# A nanobody against the bacterial ribonuclease P protein component

Target sequence: MDETFSLPERIRKKKEFDHLYKKGKRYRGKYFNLIYLSSASSFSRMAVVVSKKVGSAVKRNKIKRWIRTLFRRNKHLFKNPFDIIIIVKKEILEASWLKLQDDYCAAVESISKNNSSQ

Starting nanobody, numbered sequentially along the chain: QVQLVESGGGLVQAGGSLRLSCAASGSVSSIYKMGWYRQAPGKERELVAAILVRRGNTYYADSVKGRFTISRDNAKNTVYLQMNSLKPEDTAVYYCAADLSTSPTEYWGQGTQVTVSS

Computed backbone of the complex, before any changes:
Amino acid sequence: MDETFSLPERIRKKKEFDHLYKKGKRYRGKYFNLIYLSSASSFSRMAVVVSKKVGSAVKRNKIKRWIRTLFRRNKHLFKNPFDIIIIVKKEILEASWLKLQDDYCAAVESISKNNSSQ
Amino acid sequence: QVQLVESGGGLVQAGGSLRLSCAASGSVSSIYKMGWYRQAPGKERELVAAILVRRGNTYYADSVKGRFTISRDNAKNTVYLQMNSLKPEDTAVYYCAADLSTSPTEYWGQGTQVTVSS
């Protein structure tokens, strides 16, 4: 059974988005950027943003499903809970699933190291 | 397609050891990550340990760190979970799972029962 991505794990409120955009740390990746902060929750939360410039509605929905799958399956890589906005770049259209998995896991490990060592 | 067959479960006294095996067959070259999950009655399935097949990186749940070791025999496409210093709290059905490198597909084994008596 796949792990779930439930309502409490979603960042939905405008105030939460605004807070992250204003105060969040940044990670720049090949296929996506992250905006992140340590979460007040006992679990990580996520939002995925795919602009219309990336592609058609069908392509954007597929990309959202990919990113949500990566979040669900890799929650264990977070050494502490994070609130994360994942901003997808158009380069993702050229990504293999393998490359996307590797880059996602590397990103999560990177933000965990930067936060835990301070 | 990938098939996963678990073995090695059983009844053991607290403080004892068991070794679980998960043999993978089929399109095994496409496996990205293998892991062990467990589910106790009335509880949600939780990740116990995972290994990235090519990179060799491992992960352990906090509750099993120092007691359980995940390893892989690449030649046999088999993943092992060495479980030492077993506690009654480790009683669960243990499932093997594999994530693919080629697509978001995930495969699961049938599960093997581990029962730890006090």

Every structure here, and every gain, loss or lack of change in binding, is computed rather than measured.

## The CDR2 and CDR3 loops

Does Y to T at binder position 59 improve recognition of the target? No, predicted recognition is far worse than for the starting design, which serves as the baseline. In CDR2, Y59 rests against target H76, whereas the mutant cannot be placed reliably on the target. Threonine is probably too short to replace the aromatic ring.

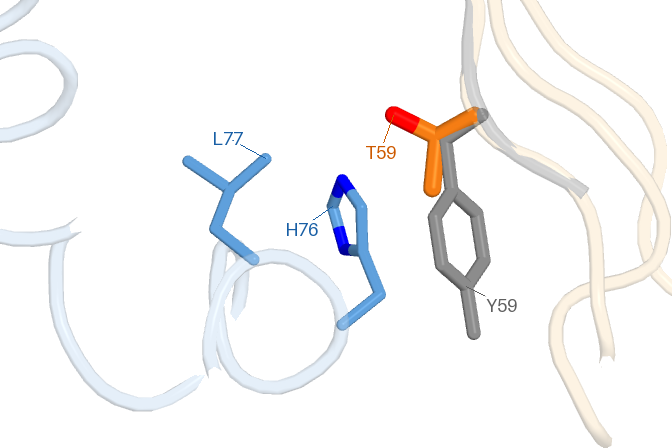
Y to T at position 59, overlaid on the baseline pose near target H76 and L77, with the old side chain gray, the new one orange and target residues blue. Dashes in these pictures mark polar contacts in a single prediction; the text counts only contacts that most of the models share.

Consider P to W at binder position 104. Does it raise, lower or preserve binding? It lowers predicted binding sharply. In CDR3, P104 lies against target W97 and its backbone hydrogen bonds to target R73. The mutant has no dependable binding mode, perhaps because tryptophan crowds the site or because the loop needs proline's rigidity.

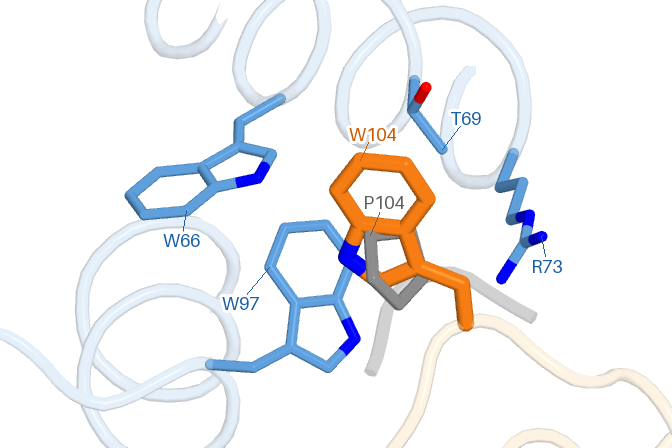
P to W at position 104, with target W66, T69, R73 and W97.

What verdict would you give R to Y at binder position 54? Unfavourable; predicted binding goes down. R54 in CDR2 only grazes target L98 and D102, and tyrosine makes no lasting contact. Such faint contacts explain little, though arginine may offer some attraction to the acidic D102.

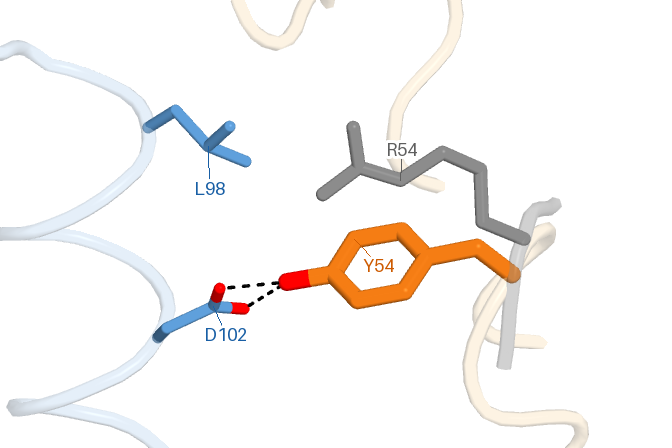
R to Y at position 54, with target L98 and D102.

How would you characterise the outcome of S to A at binder position 101? Predicted binding is essentially unchanged, and the baseline stays. Either CDR3 residue sits against target L98 and shares a backbone hydrogen bond with it, so the hydroxyl seems dispensable. Elsewhere, binder L100 loses its backbone bond to target W97, and binder E44 approaches the similarly charged target D2.

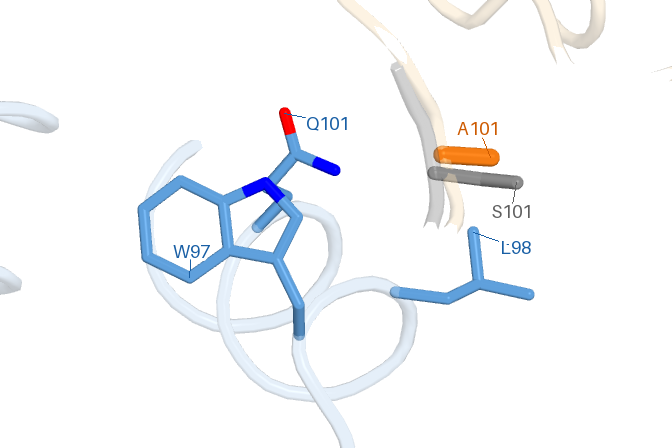
S to A at position 101, with target W97, L98 and Q101.

Suppose E to Y at position 106 is introduced into the binder's CDR3. What happens to binding? Little change is predicted, and the mutation is not kept. E106 forms a salt bridge with target R73 but also sits near the negative target D2. Tyrosine still leans on R73 while giving up both the attraction and the repulsion, which may offset each other. Binder K33 also gains contact with target H76.

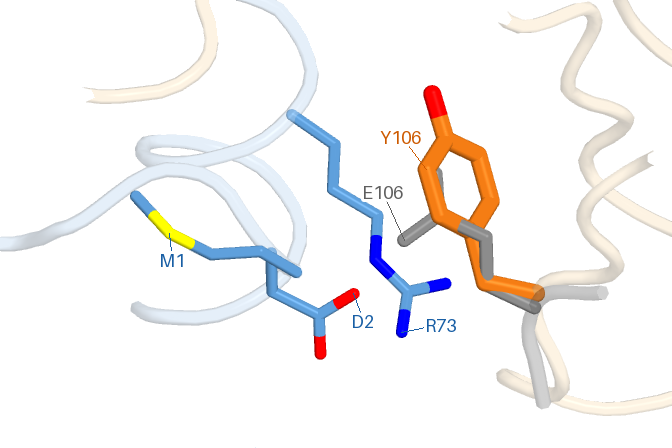
E to Y at position 106, with target M1, D2 and R73.

Does Y to W at binder position 59 improve recognition? No; predicted recognition is about the same, so tyrosine stays. Tryptophan keeps the contact with target H76 and adds a hydrogen bond to its backbone, while binder L100 loses a backbone bond to target Q101. Set beside the threonine mutant, this suggests that a broad aromatic face is what matters here.

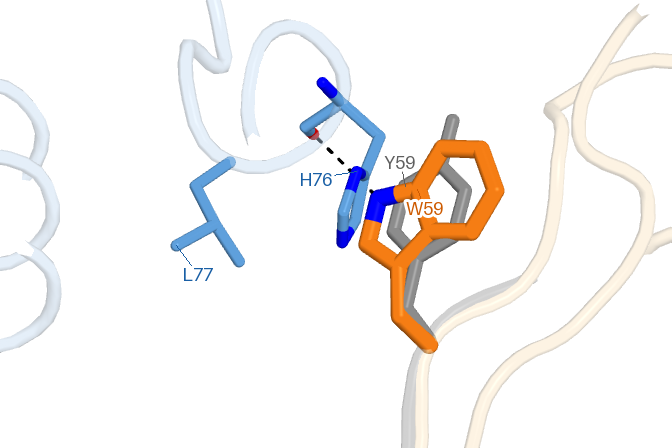
Y to W at position 59, with target H76 and L77.

Consider L to T at binder position 100. Does binding rise, fall or hold? It holds in the prediction, and the baseline is unchanged. This CDR3 leucine hydrogen bonds through its backbone to target W97 and Q101, and threonine retains the bond to W97. Since these are main-chain contacts, the side chain probably matters little.

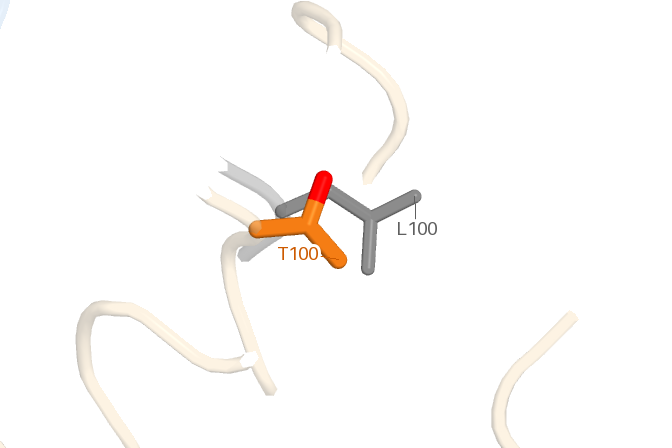
L to T at position 100, with no target residue near enough to be drawn.

## The CDR1 loop

What is your verdict on K to E at binder position 33? Strongly unfavourable; predicted binding drops steeply. K33 donates hydrogen bonds to target N74 and to the backbone of target R73, and the mutant has no trustworthy placement. Glutamate cannot donate those bonds, and its negative charge is probably unwelcome among the oxygens that accept them.

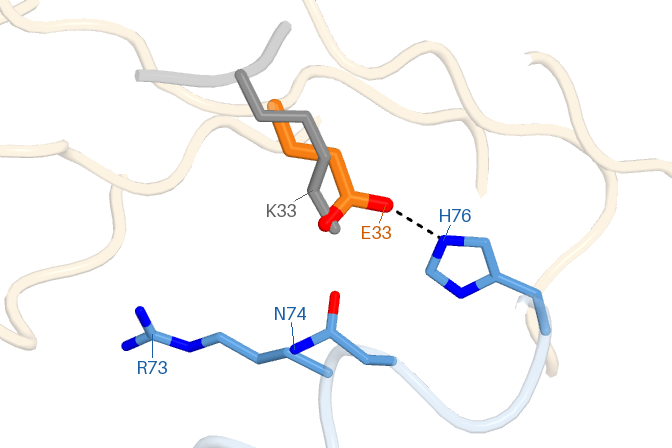
K to E at position 33, with target R73, N74 and H76.

How would you describe binding after Y to F at binder position 32? It is predicted to be impaired. Y32 nestles against target L98, Q101 and D102 and hydrogen bonds to D102. Phenylalanine lacks only the hydroxyl, yet the mutant's position on the target becomes uncertain, which suggests that this bond helps anchor the ring.

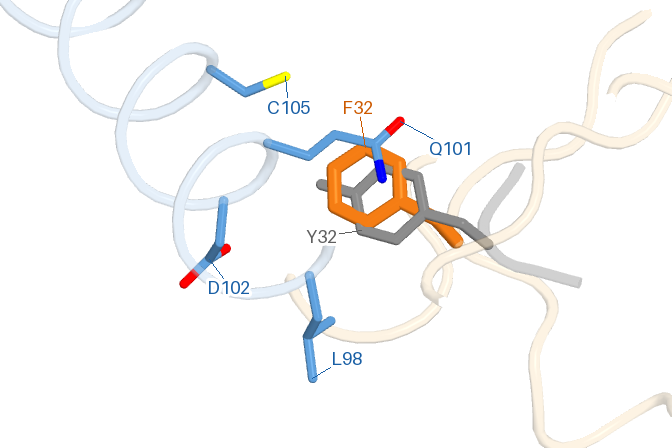
Y to F at position 32, with target L98, Q101, D102 and C105.

Suppose the binder instead carries Y to E at position 32. What becomes of its binding? It is expected to weaken greatly, and no reliable complex emerges. Glutamate removes the ring that covers target L98 and Q101 and would bring a negative charge beside target D102. That double penalty may be why it fares worse than phenylalanine.

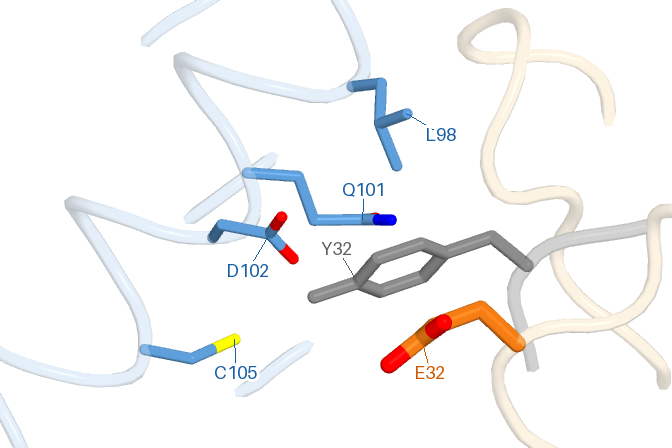
Y to E at position 32, with target L98, Q101, D102 and C105.

## Along CDR3

Does E to Q at binder position 106 confer better recognition? Yes, predicted recognition improves, and this mutant becomes the baseline. Glutamine stays against target R73, losing the salt bridge but also the repulsion from target D2, and binder framework residue L47 gains a backbone-to-backbone hydrogen bond with target M1. Charge removal cannot be the whole reason, since tyrosine achieves that without benefit. The slimmer, polar glutamine may better accommodate the target's N terminus.

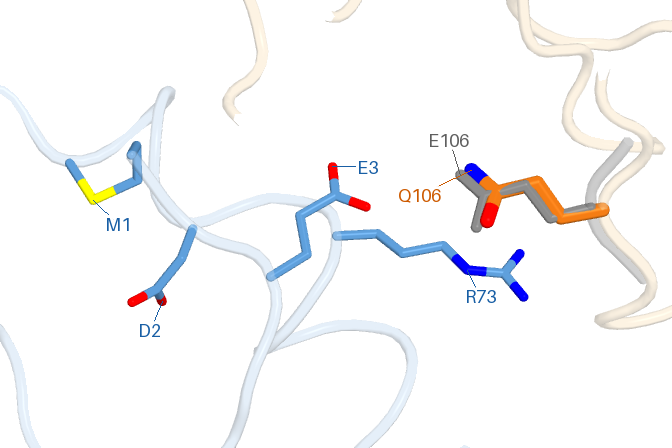
E to Q at position 106, with target M1, D2, E3 and R73.

Consider L to I at binder position 100. Does it raise, lower or preserve binding relative to the new baseline? It preserves predicted binding, and leucine stays. The backbone hydrogen bonds to target W97 and Q101 fade to glancing contacts, while binder R54 gains a salt bridge with target D102. The gain may compensate for the loss.

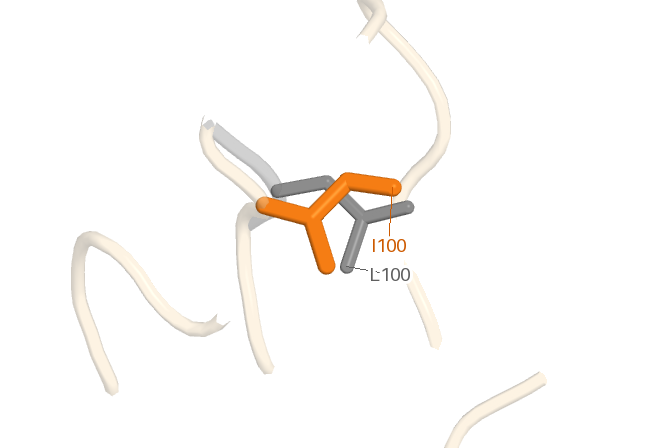
L to I at position 100, with no target residue near enough to be drawn.

## CDR2 and the target's helices

What verdict would you give L to F at binder position 52? Favourable; predicted binding goes up, and the mutation joins Q106 in the baseline. Leucine has no consistent contact with the target, whereas phenylalanine reaches target L77 and C105. The larger ring plausibly covers a hydrophobic patch that leucine leaves exposed. Binder K33 also gains contact with target H76, and binder R55 forms a salt bridge with target E109.

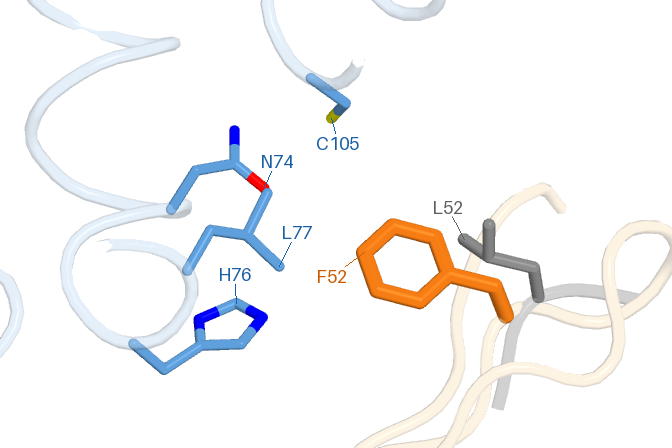
L to F at position 52, with target N74, H76, L77 and C105.

How would you characterise the outcome of N to S at binder position 57? Modelled binding is about unchanged, and the mutation is not carried forward. In the baseline, N57 hydrogen bonds to target E109, while the shorter serine finds no regular partner. The bond appears to add little, perhaps because water can replace it.

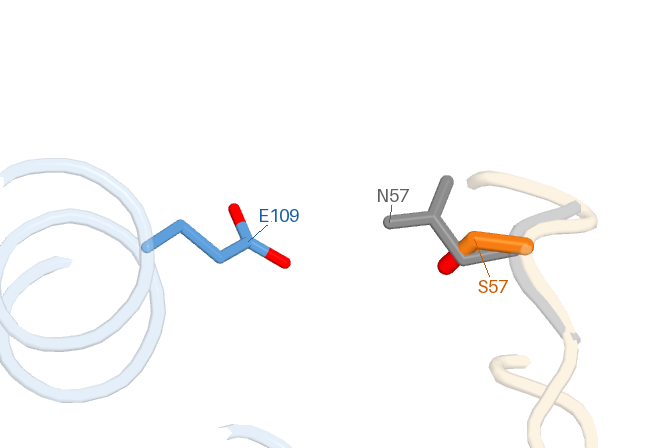
N to S at position 57, with target E109.

Suppose N to T at position 57 is introduced into the binder. What happens to binding? Hardly any change is predicted, so asparagine stays. Threonine also gives up the bond to target E109 without settling on another partner, supporting the idea that this contact is optional.

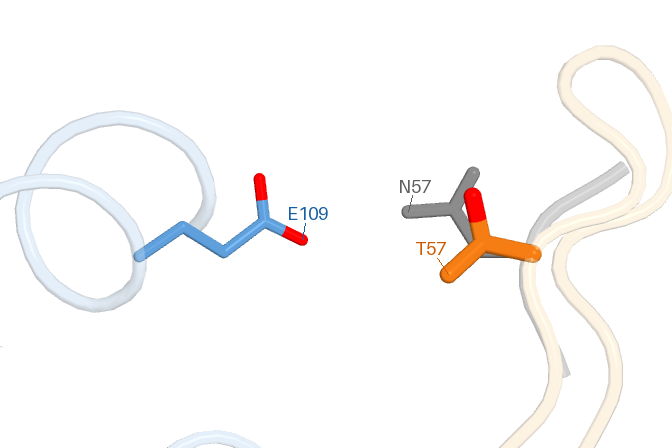
N to T at position 57, with target E109.

## The base of CDR3

Does D to R at binder position 99 improve recognition? No, predicted recognition is much worse, and the baseline stands. D99 forms a salt bridge with target R73 in the starting design but only brushes it in the baseline. Even so, the mutant cannot be positioned with confidence. A long, positive side chain probably repels R73 or crowds the space beside it.

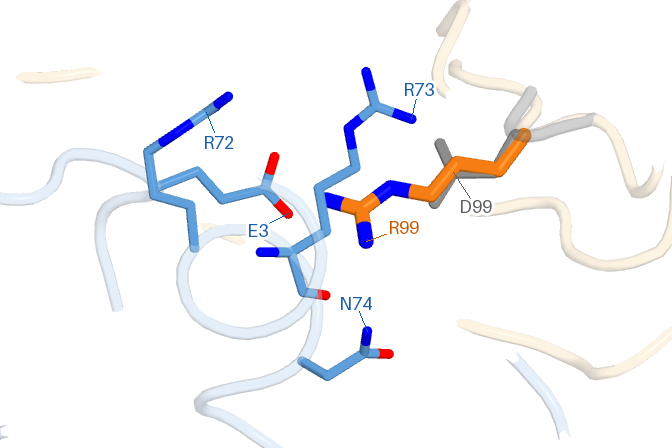
D to R at position 99, overlaid on the baseline pose near target E3, R72, R73 and N74.

## The whole interface

The best design carries E to Q at position 106 and L to F at position 52. Its complex is modelled with confidence, and its predicted binding is far better than the starting nanobody's.

Final sequence: QVQLVESGGGLVQAGGSLRLSCAASGSVSSIYKMGWYRQAPGKERELVAAIFVRRGNTYYADSVKGRFTISRDNAKNTVYLQMNSLKPEDTAVYYCAADLSTSPTQYWGQGTQVTVSS

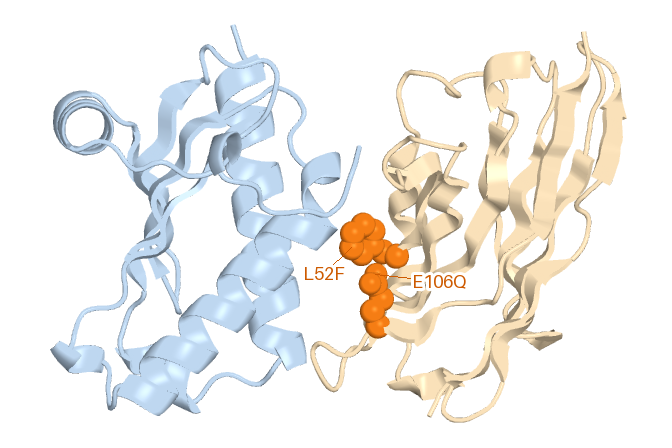
The whole final complex, with the target pale blue, the binder pale orange and the changed side chains, F52 and Q106, as orange spheres.

The predictions favour aromatic binder side chains against the target's helices: phenylalanine at position 52 for target L77 and C105, tyrosine or tryptophan at 59 for target H76, and tyrosine at 32, whose ring meets target L98 and Q101 while its hydroxyl reaches D102. Around target R73 and N74, they favour a binder with the hydrogen-bond donor lysine at 33, compact proline at 104, aspartate over arginine at 99, and neutral glutamine at 106, near the target's acidic N-terminal segment. Arginine is preferred to tyrosine at binder position 54.

Binder positions 100 and 101 work largely through the backbone and, like 57, tolerate the modest substitutions tried. The changes to avoid in the binder, according to the predictions, are a negative charge at 32 or 33, arginine at 99, a bulky ring at 104, and loss of the hydroxyl at 32 or the ring at 59.